Nanobody variants against ribosomal protein uL30m from Ostreococcus

A glutamate on a helix, surrounded by aliphatic side chains, marked this site on the large ribosomal subunit protein uL30m from Ostreococcus. Beside it lay a patch of strands and loops carrying both charged and nonpolar residues. All structures here were predicted, and every verdict on binding was computed from them rather than measured.

Target sequence: MSHLLVTLRRGTAGKPKTILQTLSALGLRKTRDARIVPNDAGARGKLNQVKHLVSVETLEDAERRVEALAKKRALRTPIVSEH

Starting nanobody sequence: QVQLQESGGGLVQAGGSLRLSCAASGTIGNVIREGWYRQAPGKERELVAGIISSDYLNYADSVKGRFTISRDNAKNTVYLQMNSLKPEDTAVYYCAVLAIDFRRGRRLLRYWGQGTQVTVSS

This is the structural model for those sequences.
């Protein structure tokens, strides 16, 4: 079973009660809070309700992004020792 | 910052067992996943076992049924129990943590230990 990394990107001030309840159920309180949730129908339903406020990526994509950034930084750094 | 320290590696005969430990120190933000990786000479580093929670564990096919990953939250330590070891398991084993760092812009980062050698003799 895969997982989703969910990050709250926009502020919650002035949002309807239903939106705030959905965010609370996901454990997202403040902008830039992030939580991992299972990729199932219940979680996807909640995320659809707040999709305009959050970013969602699979854990696999998030790990790939982290690995790609680490590789890019390594290519910029070792110039001194190899030439 | 976060530091990971592996221990428990060594030389063992085929069929034997070892338990690796990974102790984390420093402030870690929101931990997403912990894992053990290994790298044999001339090969790419590969995931051996990962843990998100006690209910969601994953293993490389080559170690299923022989290796068990676990976490002791009170000690902030992750373990890899390795049973029925084979010469093919010989590698440097690395602990890794994928986490959100609260003090660095809430960026997703992976932290690595320095590695511990496991050598399995026939």
């Amino acid at each position: 079973m895969s997982h989703l990394l969910v990050t709250l990107r926009r502020g919650t001030a002035g949002k309807p009660k239903t939106i705030l309840q959905t965010l609370s159920a996901l454990g997202l309180r403040k902008t830039r809070d992030a939580r991992i949730v299972p990729n199932d129908a219940g979680a996807r339903g909640k995320l659809n309700q707040v999709k305009h406020l959050v970013s969602v990526e699979t854990l696999e994509d998030a790990e790939r992004r982290v690995e790609a950034l680490a590789k890019k930084r390594a290519l910029r750094t070792p110039i001194v020792s190899e030439h | 910052q976060v530091q990971l320290q592996e221990s428990g590696g060594g030389l063992v005969q085929a069929g034997g067992s070892l338990r690796l430990s990974c102790a984390a120190s420093g402030t870690i933000g929101n931990v997403i996943r912990e894992g053990w990786y290994r790298q044999a000479p001339g090969k790419e580093r590969e995931l051996v076992a990962g843990i998100i929670s006690s209910d969601y564990l994953n293993y490389a096919d080559s170690v299923k049924g022989r290796f068990t990953i676990s976490r002791d939250n009170a000690k902030n330590t992750v373990y890899l129990q390795m049973n029925s070891l084979k010469p093919e398991d010989t590698a440097v084993y690395y602990c890794a943590v994928l986490a959100i760092d609260f003090r660095r812009g809430r960026r997703l980062l992976r932290y690595w230990g320095q590695g511990t050698q496991v050598t399995v003799s026939s």

Residues are numbered sequentially along each chain, not by an antibody scheme, and all mutations were in the 122-residue nanobody. In the starting model, the binder's Arg33 and Arg110 formed salt bridges with that target glutamate, Glu63, while CDR2 lay against the target's N-terminal region and CDR3 spanned the helix and strands. Each variant was built on the running best and compared with it.

Variant 1 combined p.Arg33Lys in CDR1 with p.Ile100Val, p.Leu108Phe and p.Arg110Lys in CDR3, and ranked lower. The arginines had paired with the target's acidic helix, Ile100 had rested on target Ala34, and Leu108 on target Ala62 and Val66. Although charge and nonpolar character were conserved, the variant could not be placed reliably, so no mutation could be singled out.

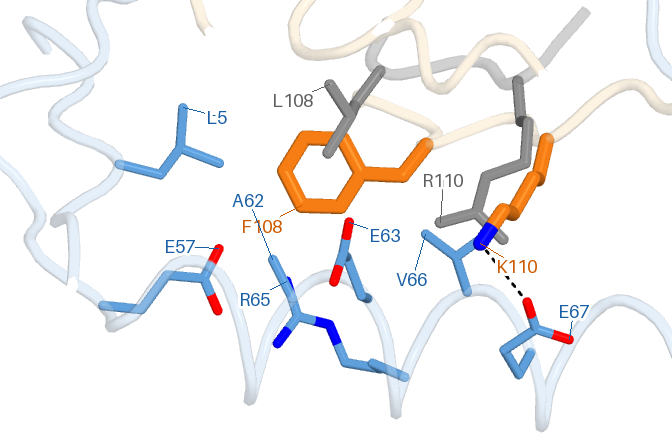
The close-up shows p.Leu108Phe and p.Arg110Lys with target Ala62, Glu63, Val66 and Glu67, with old side chains in gray, new ones in orange and target residues in blue. Dashes in these pictures mark polar contacts in a single prediction; the text counts only contacts that most of the models share.

Variant 2 carried p.Asn30Glu in CDR1, p.Tyr56Phe in CDR2, and p.Leu98Met and p.Arg110Glu in CDR3. It came out far behind in the prediction, with no dependable pose. Asn30 and Tyr56 had hydrogen-bonded to the target backbone at Ala34 and Met1, and Leu98 had lain against the helix. Placing an acid where Arg110 had paired with target Glu63 and Glu67 plausibly caused repulsion, though the other mutations may have contributed.

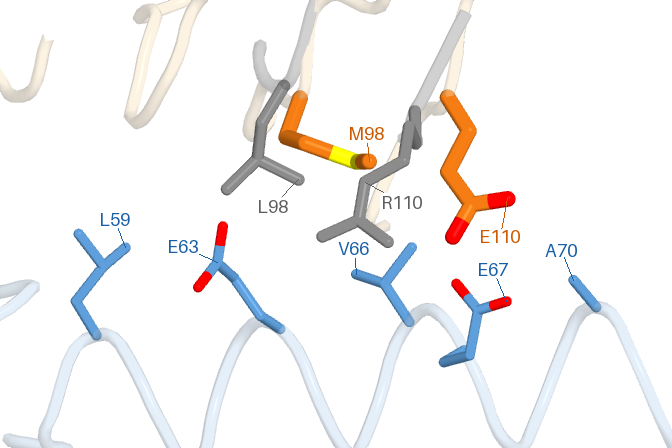
Mutations p.Arg110Glu and p.Leu98Met appear with target Glu63, Val66 and Glu67, the variant laid onto the earlier pose.

With p.Ile32Leu in CDR1 and p.Ile100Asn and p.Phe102Tyr in CDR3, variant 3 improved the modelled interface. Leu32 kept the contact with target Ile36 and added Ala34. Asn100 still rested on Ala34 but also hydrogen-bonded to the target backbone at Arg32 and Ala34, which isoleucine's side chain cannot do. Position 102 made no steady contact either way, while binder Arg106 gained a bond to the backbone of target Thr31. An amide seemed well suited to this accessible backbone, although the credit belonged to the group. All three mutations entered the running best.

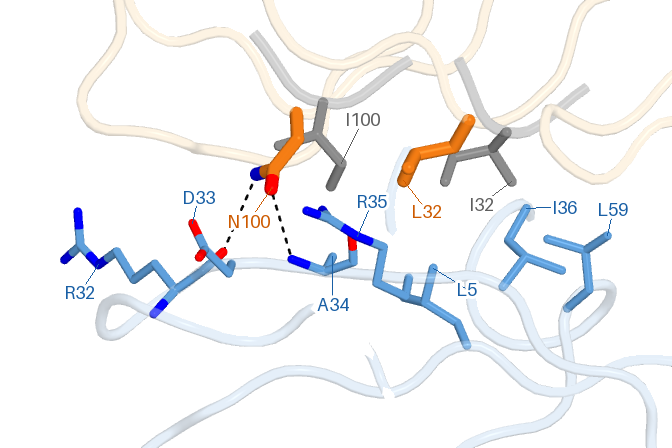
Mutations p.Ile32Leu and p.Ile100Asn are drawn with target Arg32, Ala34 and Ile36.

Variant 4 changed a stretch of CDR3 through p.Arg106Tyr, p.Arg107Ser, p.Leu108Phe and p.Leu109Asn, and was expected to reduce affinity. The binder shifted on the target. Tyr106 lay against target Thr7, Arg9 and Arg32, without arginine's salt bridge to Asp33 or its bond to Thr31. Phe108 kept target Leu5 but traded Val66 for Ala34, and positions 107 and 109 touched little. Losing the polar anchor may have let the loop slide.

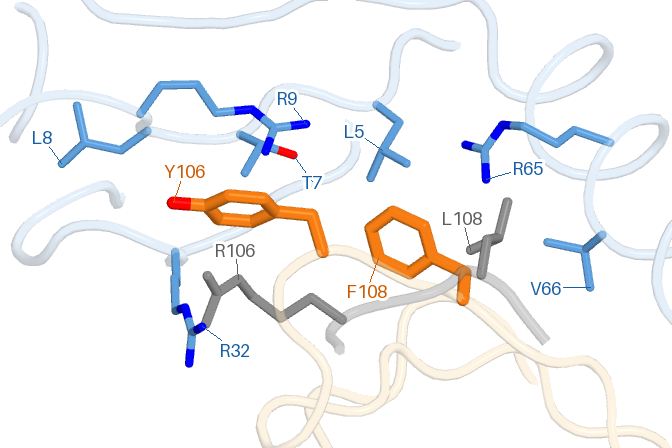
Mutations p.Arg106Tyr and p.Leu108Phe appear with target Leu5, Thr7, Arg9, Arg32 and Val66, the old binder laid onto the new pose.

Variant 5 brought together p.Arg33Ser in CDR1, p.Ser54Gly in CDR2, and p.Asn100Leu and p.Arg103Ser in CDR3. The modelled interface deteriorated. Ser33 gave up the salt bridge to target Glu63, and Leu100 stayed on target Ala34 without the backbone hydrogen bonds. Positions 54 and 103 had no lasting contacts before or after. Either polar loss could have mattered, and this variant could not separate them.

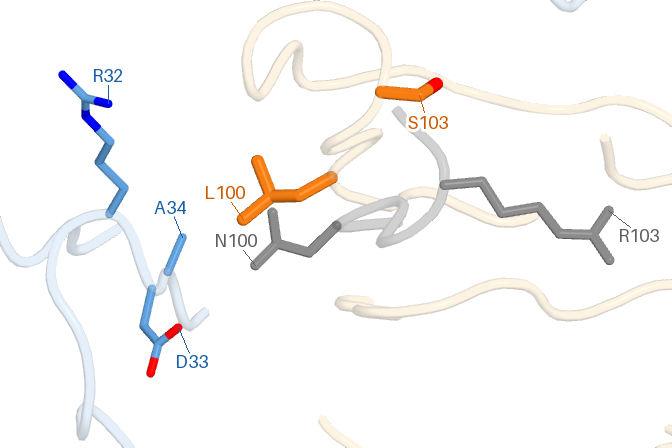
Mutations p.Asn100Leu and p.Arg103Ser are shown with target Arg32, Asp33 and Ala34.

Variant 6, p.Arg33Trp alone in CDR1, ranked much lower. Arginine had lain along target Leu59 and Glu63 while pairing with the latter, whereas the tryptophan variant found no trustworthy pose. A broad, rigid ring was probably hard to accommodate against the helix.

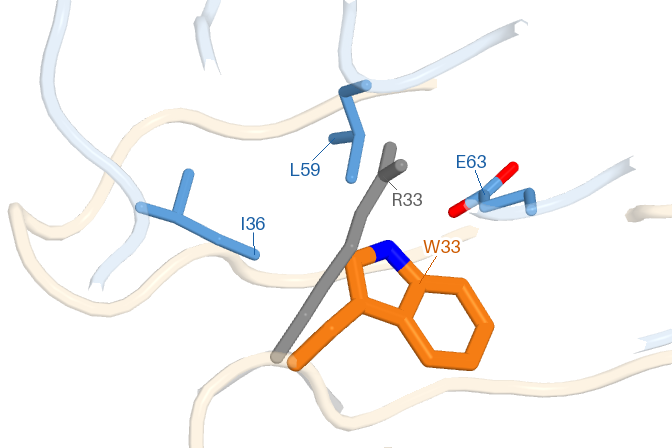
Mutation p.Arg33Trp is drawn with target Ile36, Leu59 and Glu63.

The CDR3 mutations p.Asn100Leu, p.Arg106Tyr, p.Arg110His and p.Tyr111Asn made up variant 7, whose modelled interface deteriorated sharply. Its placement was uncertain. Tyr111 had held no steady contact, but the others had tied the loop to the target's Thr31–Ala34 stretch and to Glu63 and Glu67. Replacing the polar anchors on both sides at once likely left too little to orient it.

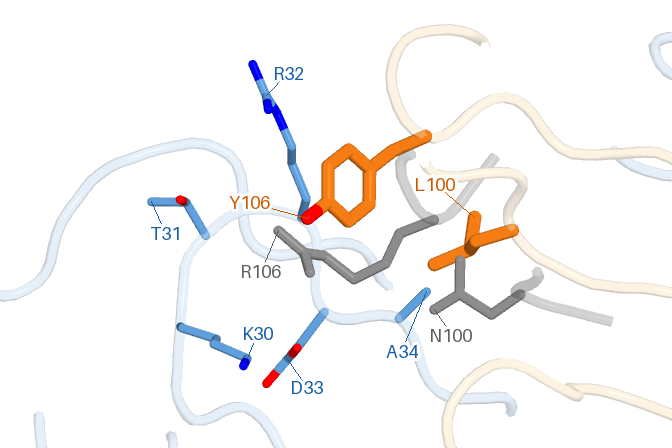
Mutations p.Arg106Tyr and p.Asn100Leu appear with target Lys30 through Ala34.

Variant 8 carried only p.Arg33Ser in CDR1 and came out ahead in the prediction. Serine merely grazed target Ile36 and Glu63, so the salt bridge was gone, but binder Ser53 gained a hydrogen bond to the Ile36 backbone. A small side chain may have let the neighboring loop settle closer, consistent with the poor showing of tryptophan. This also suggested that variant 5 had suffered from its other mutations, with p.Asn100Leu the likeliest. Ser33 was carried forward.

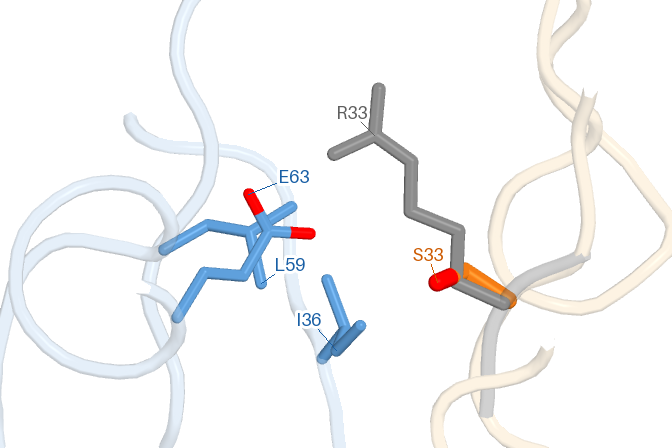
Mutation p.Arg33Ser is shown with target Ile36, Leu59 and Glu63.

In variant 9, the CDR3 mutation p.Arg110Tyr was expected to reduce affinity. Tyrosine lay against target Glu63 and Val66 but could not reproduce arginine's salt bridges to Glu63 and Glu67. Nonpolar contact apparently did not compensate for removing a positive charge from this acidic face.

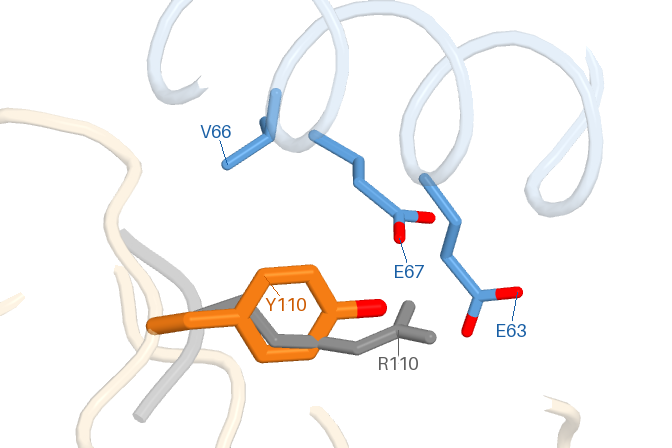
Mutation p.Arg110Tyr is drawn with target Glu63, Val66 and Glu67.

Variant 10, with p.Asn100Gln, p.Gly105Ala and p.Arg106Gly in CDR3, fell far behind in the prediction. Gln100 preserved the backbone hydrogen bonds, and Ala105 brushed target Arg32 as glycine had. Gly106, however, lost arginine's contacts with target Lys30, Thr31 and Arg32. The pose moved, bringing binder Arg104 near the like charge of target Arg73. As in variant 4, the shift accompanied loss of Arg106, making that the leading suspect.

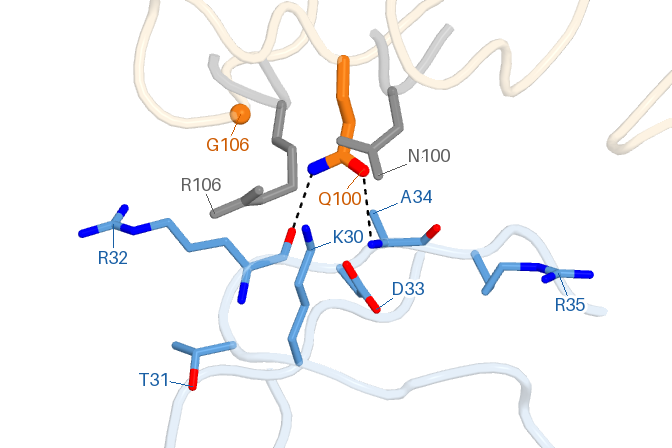
Mutations p.Asn100Gln and p.Arg106Gly appear with target Lys30, Thr31, Arg32 and Ala34.

Variant 11 introduced p.Leu98Arg in CDR3 and ranked far lower. Leucine had made light contact with target Ile36, Leu59, Glu63 and Val66, and with arginine no reliable pose emerged. Despite the nearby glutamate, the surroundings were mostly nonpolar, and burying a charge there was probably costly.

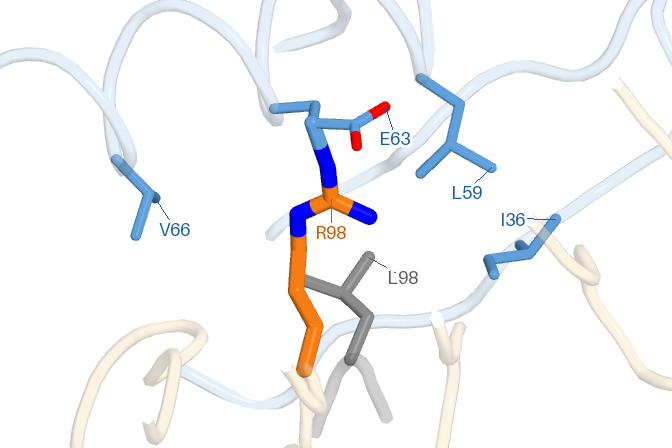
Mutation p.Leu98Arg is shown with target Ile36, Leu59, Glu63 and Val66.

The single CDR3 mutation of variant 12, p.Arg110Lys, was expected to enhance affinity. Lysine retained the salt bridge to target Glu63, though not arginine's bridge to Glu67 in this model. The contacts therefore did not explain the gain, but the positive charge missing from tyrosine was preserved. Lys110 joined the running best, which suggested that it had not by itself been the problem in variant 1.

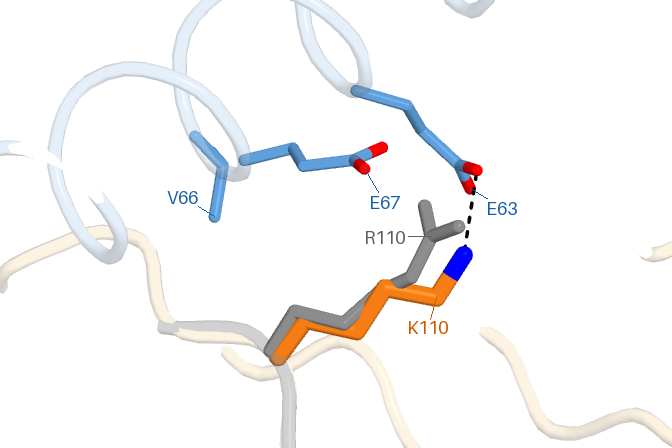
Mutation p.Arg110Lys is drawn with target Glu63, Val66 and Glu67.

Variant 13 joined p.Asn30Met in CDR1 to p.Ile52Tyr and p.Ser53Met in CDR2, and the modelled interface deteriorated greatly. No convincing pose remained. Asn30 and Ser53 had bonded to the target backbone at Ala34 and Ile36, and Ile52 had fitted against target His3 and Ile36. Methionine cannot stand in for those polar groups, and the added bulk may also have crowded the strands.

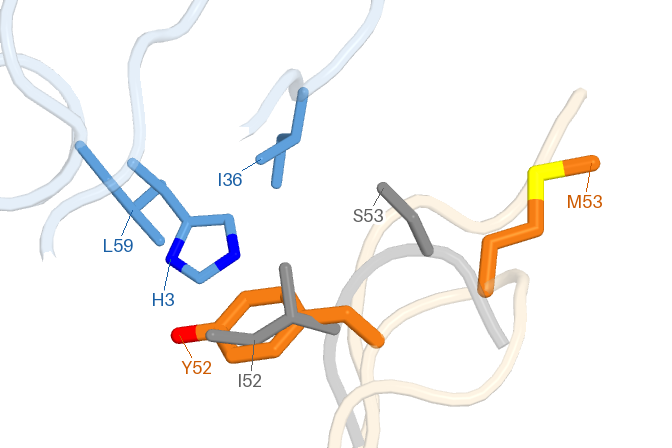
Mutations p.Ile52Tyr and p.Ser53Met appear with target His3, Ile36 and Leu59, the variant laid onto the earlier pose.

Variant 14, carrying p.Asn30Ile in CDR1, came out behind in the prediction. Isoleucine leaned on target Arg35 in place of asparagine's hydrogen bond to the Ala34 backbone. Binder Ser33 picked up a bond to target Glu63, but this was not enough. The result suggested that position 30 served best as a partner for the target's backbone.

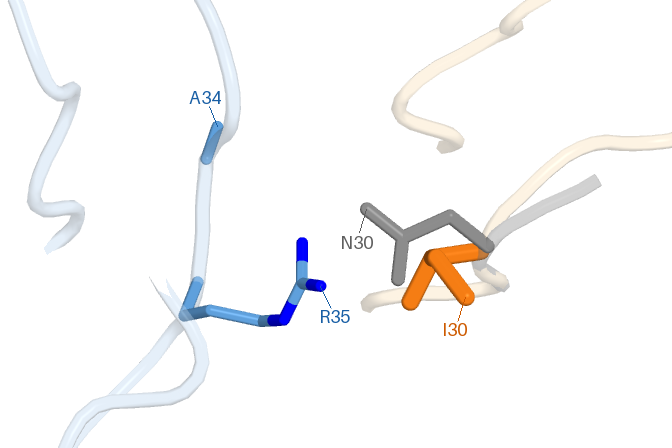
Mutation p.Asn30Ile is shown with target Ala34 and Arg35.

Variant 15 comprised p.Gly29Asp in CDR1, p.Ile52Val in CDR2, and p.Leu98Phe and p.Arg107Glu in CDR3, and it ranked higher. Where leucine had only skimmed the surface, Phe98 pressed against target Leu5, Leu59, Ala62, Glu63 and Val66. Val52 kept target His3 and exchanged Ile36 for Leu59, Glu107 removed a like charge near target Arg73, and Asp29 made no steady contact. Binder Ser33 and Tyr102 gained hydrogen bonds to target Glu63 and Arg35, while Ser53 swapped its Ile36 backbone bond for packing. Filling the nonpolar patch was an attractive explanation, but no mutation was isolated. All four were kept.

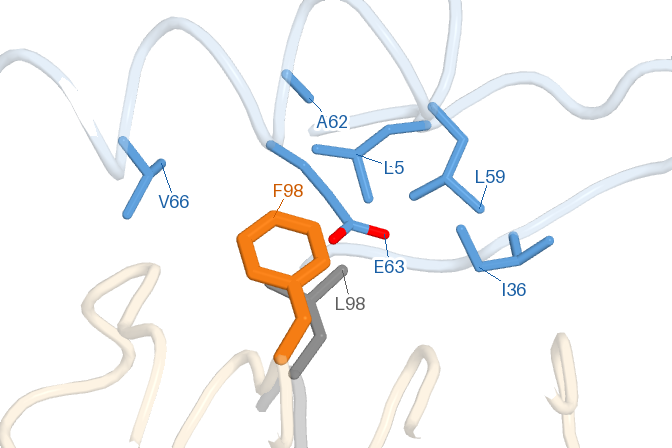
Mutation p.Leu98Phe is drawn with target Leu5, Leu59, Ala62, Glu63 and Val66.

Variant 16 shortened a CDR1 side chain through p.Leu32Val and was expected to reduce affinity greatly. Valine still touched target Leu5 and Ile36, as leucine had. Elsewhere, binder Ser53 lost its contact with Ile36 and Arg106 its bond to the target's Thr31 backbone. Leucine's reach or branching may have helped seat the other loops, though the local contacts did not account for so large a drop.

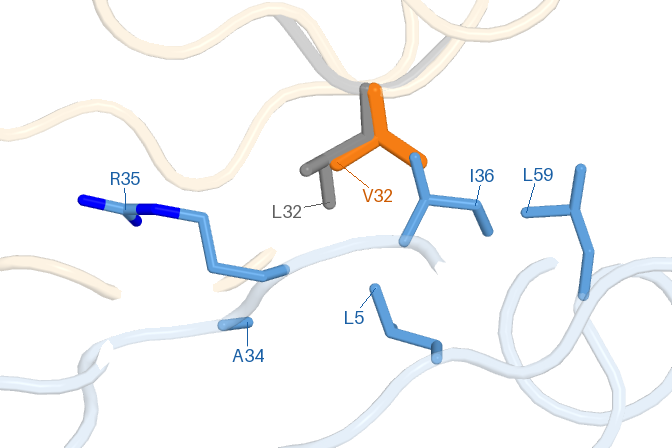
Mutation p.Leu32Val is shown with target Leu5, Ala34 and Ile36.

Variant 15 was the best overall, ranking far above the start with a confidently predicted interface. It carried p.Gly29Asp, p.Ile32Leu, p.Arg33Ser, p.Ile52Val, p.Leu98Phe, p.Ile100Asn, p.Phe102Tyr, p.Arg107Glu and p.Arg110Lys. In its model, Lys110 paired with both target Glu63 and Glu67, framework Tyr37 bonded to Glu63, and framework Arg45 and Tyr94 lay against target His83.

Final nanobody sequence: QVQLQESGGGLVQAGGSLRLSCAASGTIDNVLSEGWYRQAPGKERELVAGIVSSDYLNYADSVKGRFTISRDNAKNTVYLQMNSLKPEDTAVYYCAVFANDYRRGRELLKYWGQGTQVTVSS

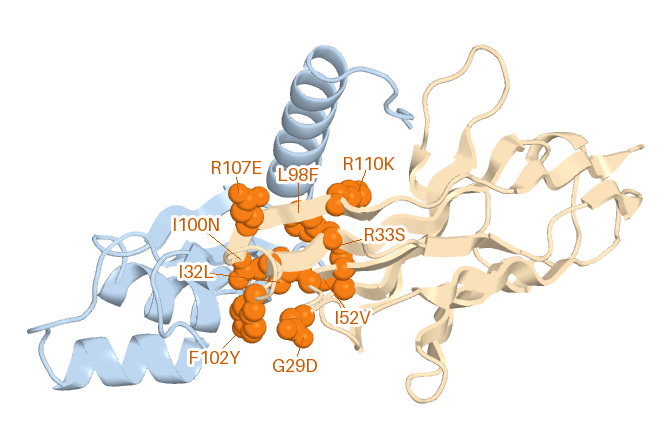
The whole final complex is shown with the target in pale blue, the binder in pale orange and the side chains that differ from the start as orange spheres.

The predictions favored a binder with a nonpolar center and polar anchors on either side. Over the target's Leu5, Ile36, Leu59 and Val66, they favored leucine at binder position 32 and a hydrophobic residue at 98, phenylalanine in the best design. Facing target Glu63 and Glu67, they favored a positive charge at 110, preferably lysine, and a small serine at 33. Along the target's Thr31–Ala34 stretch, they favored hydrogen bonds to the backbone from Asn30, Asn100 and Arg106, although the support for the latter two came only from grouped mutations. Single mutations argued against tryptophan at 33, arginine at 98, valine at 32, isoleucine at 30 and tyrosine at 110. More tentatively, the predictions also disfavored an acid at 110, added bulk at 52 and 53, and removal of Arg106.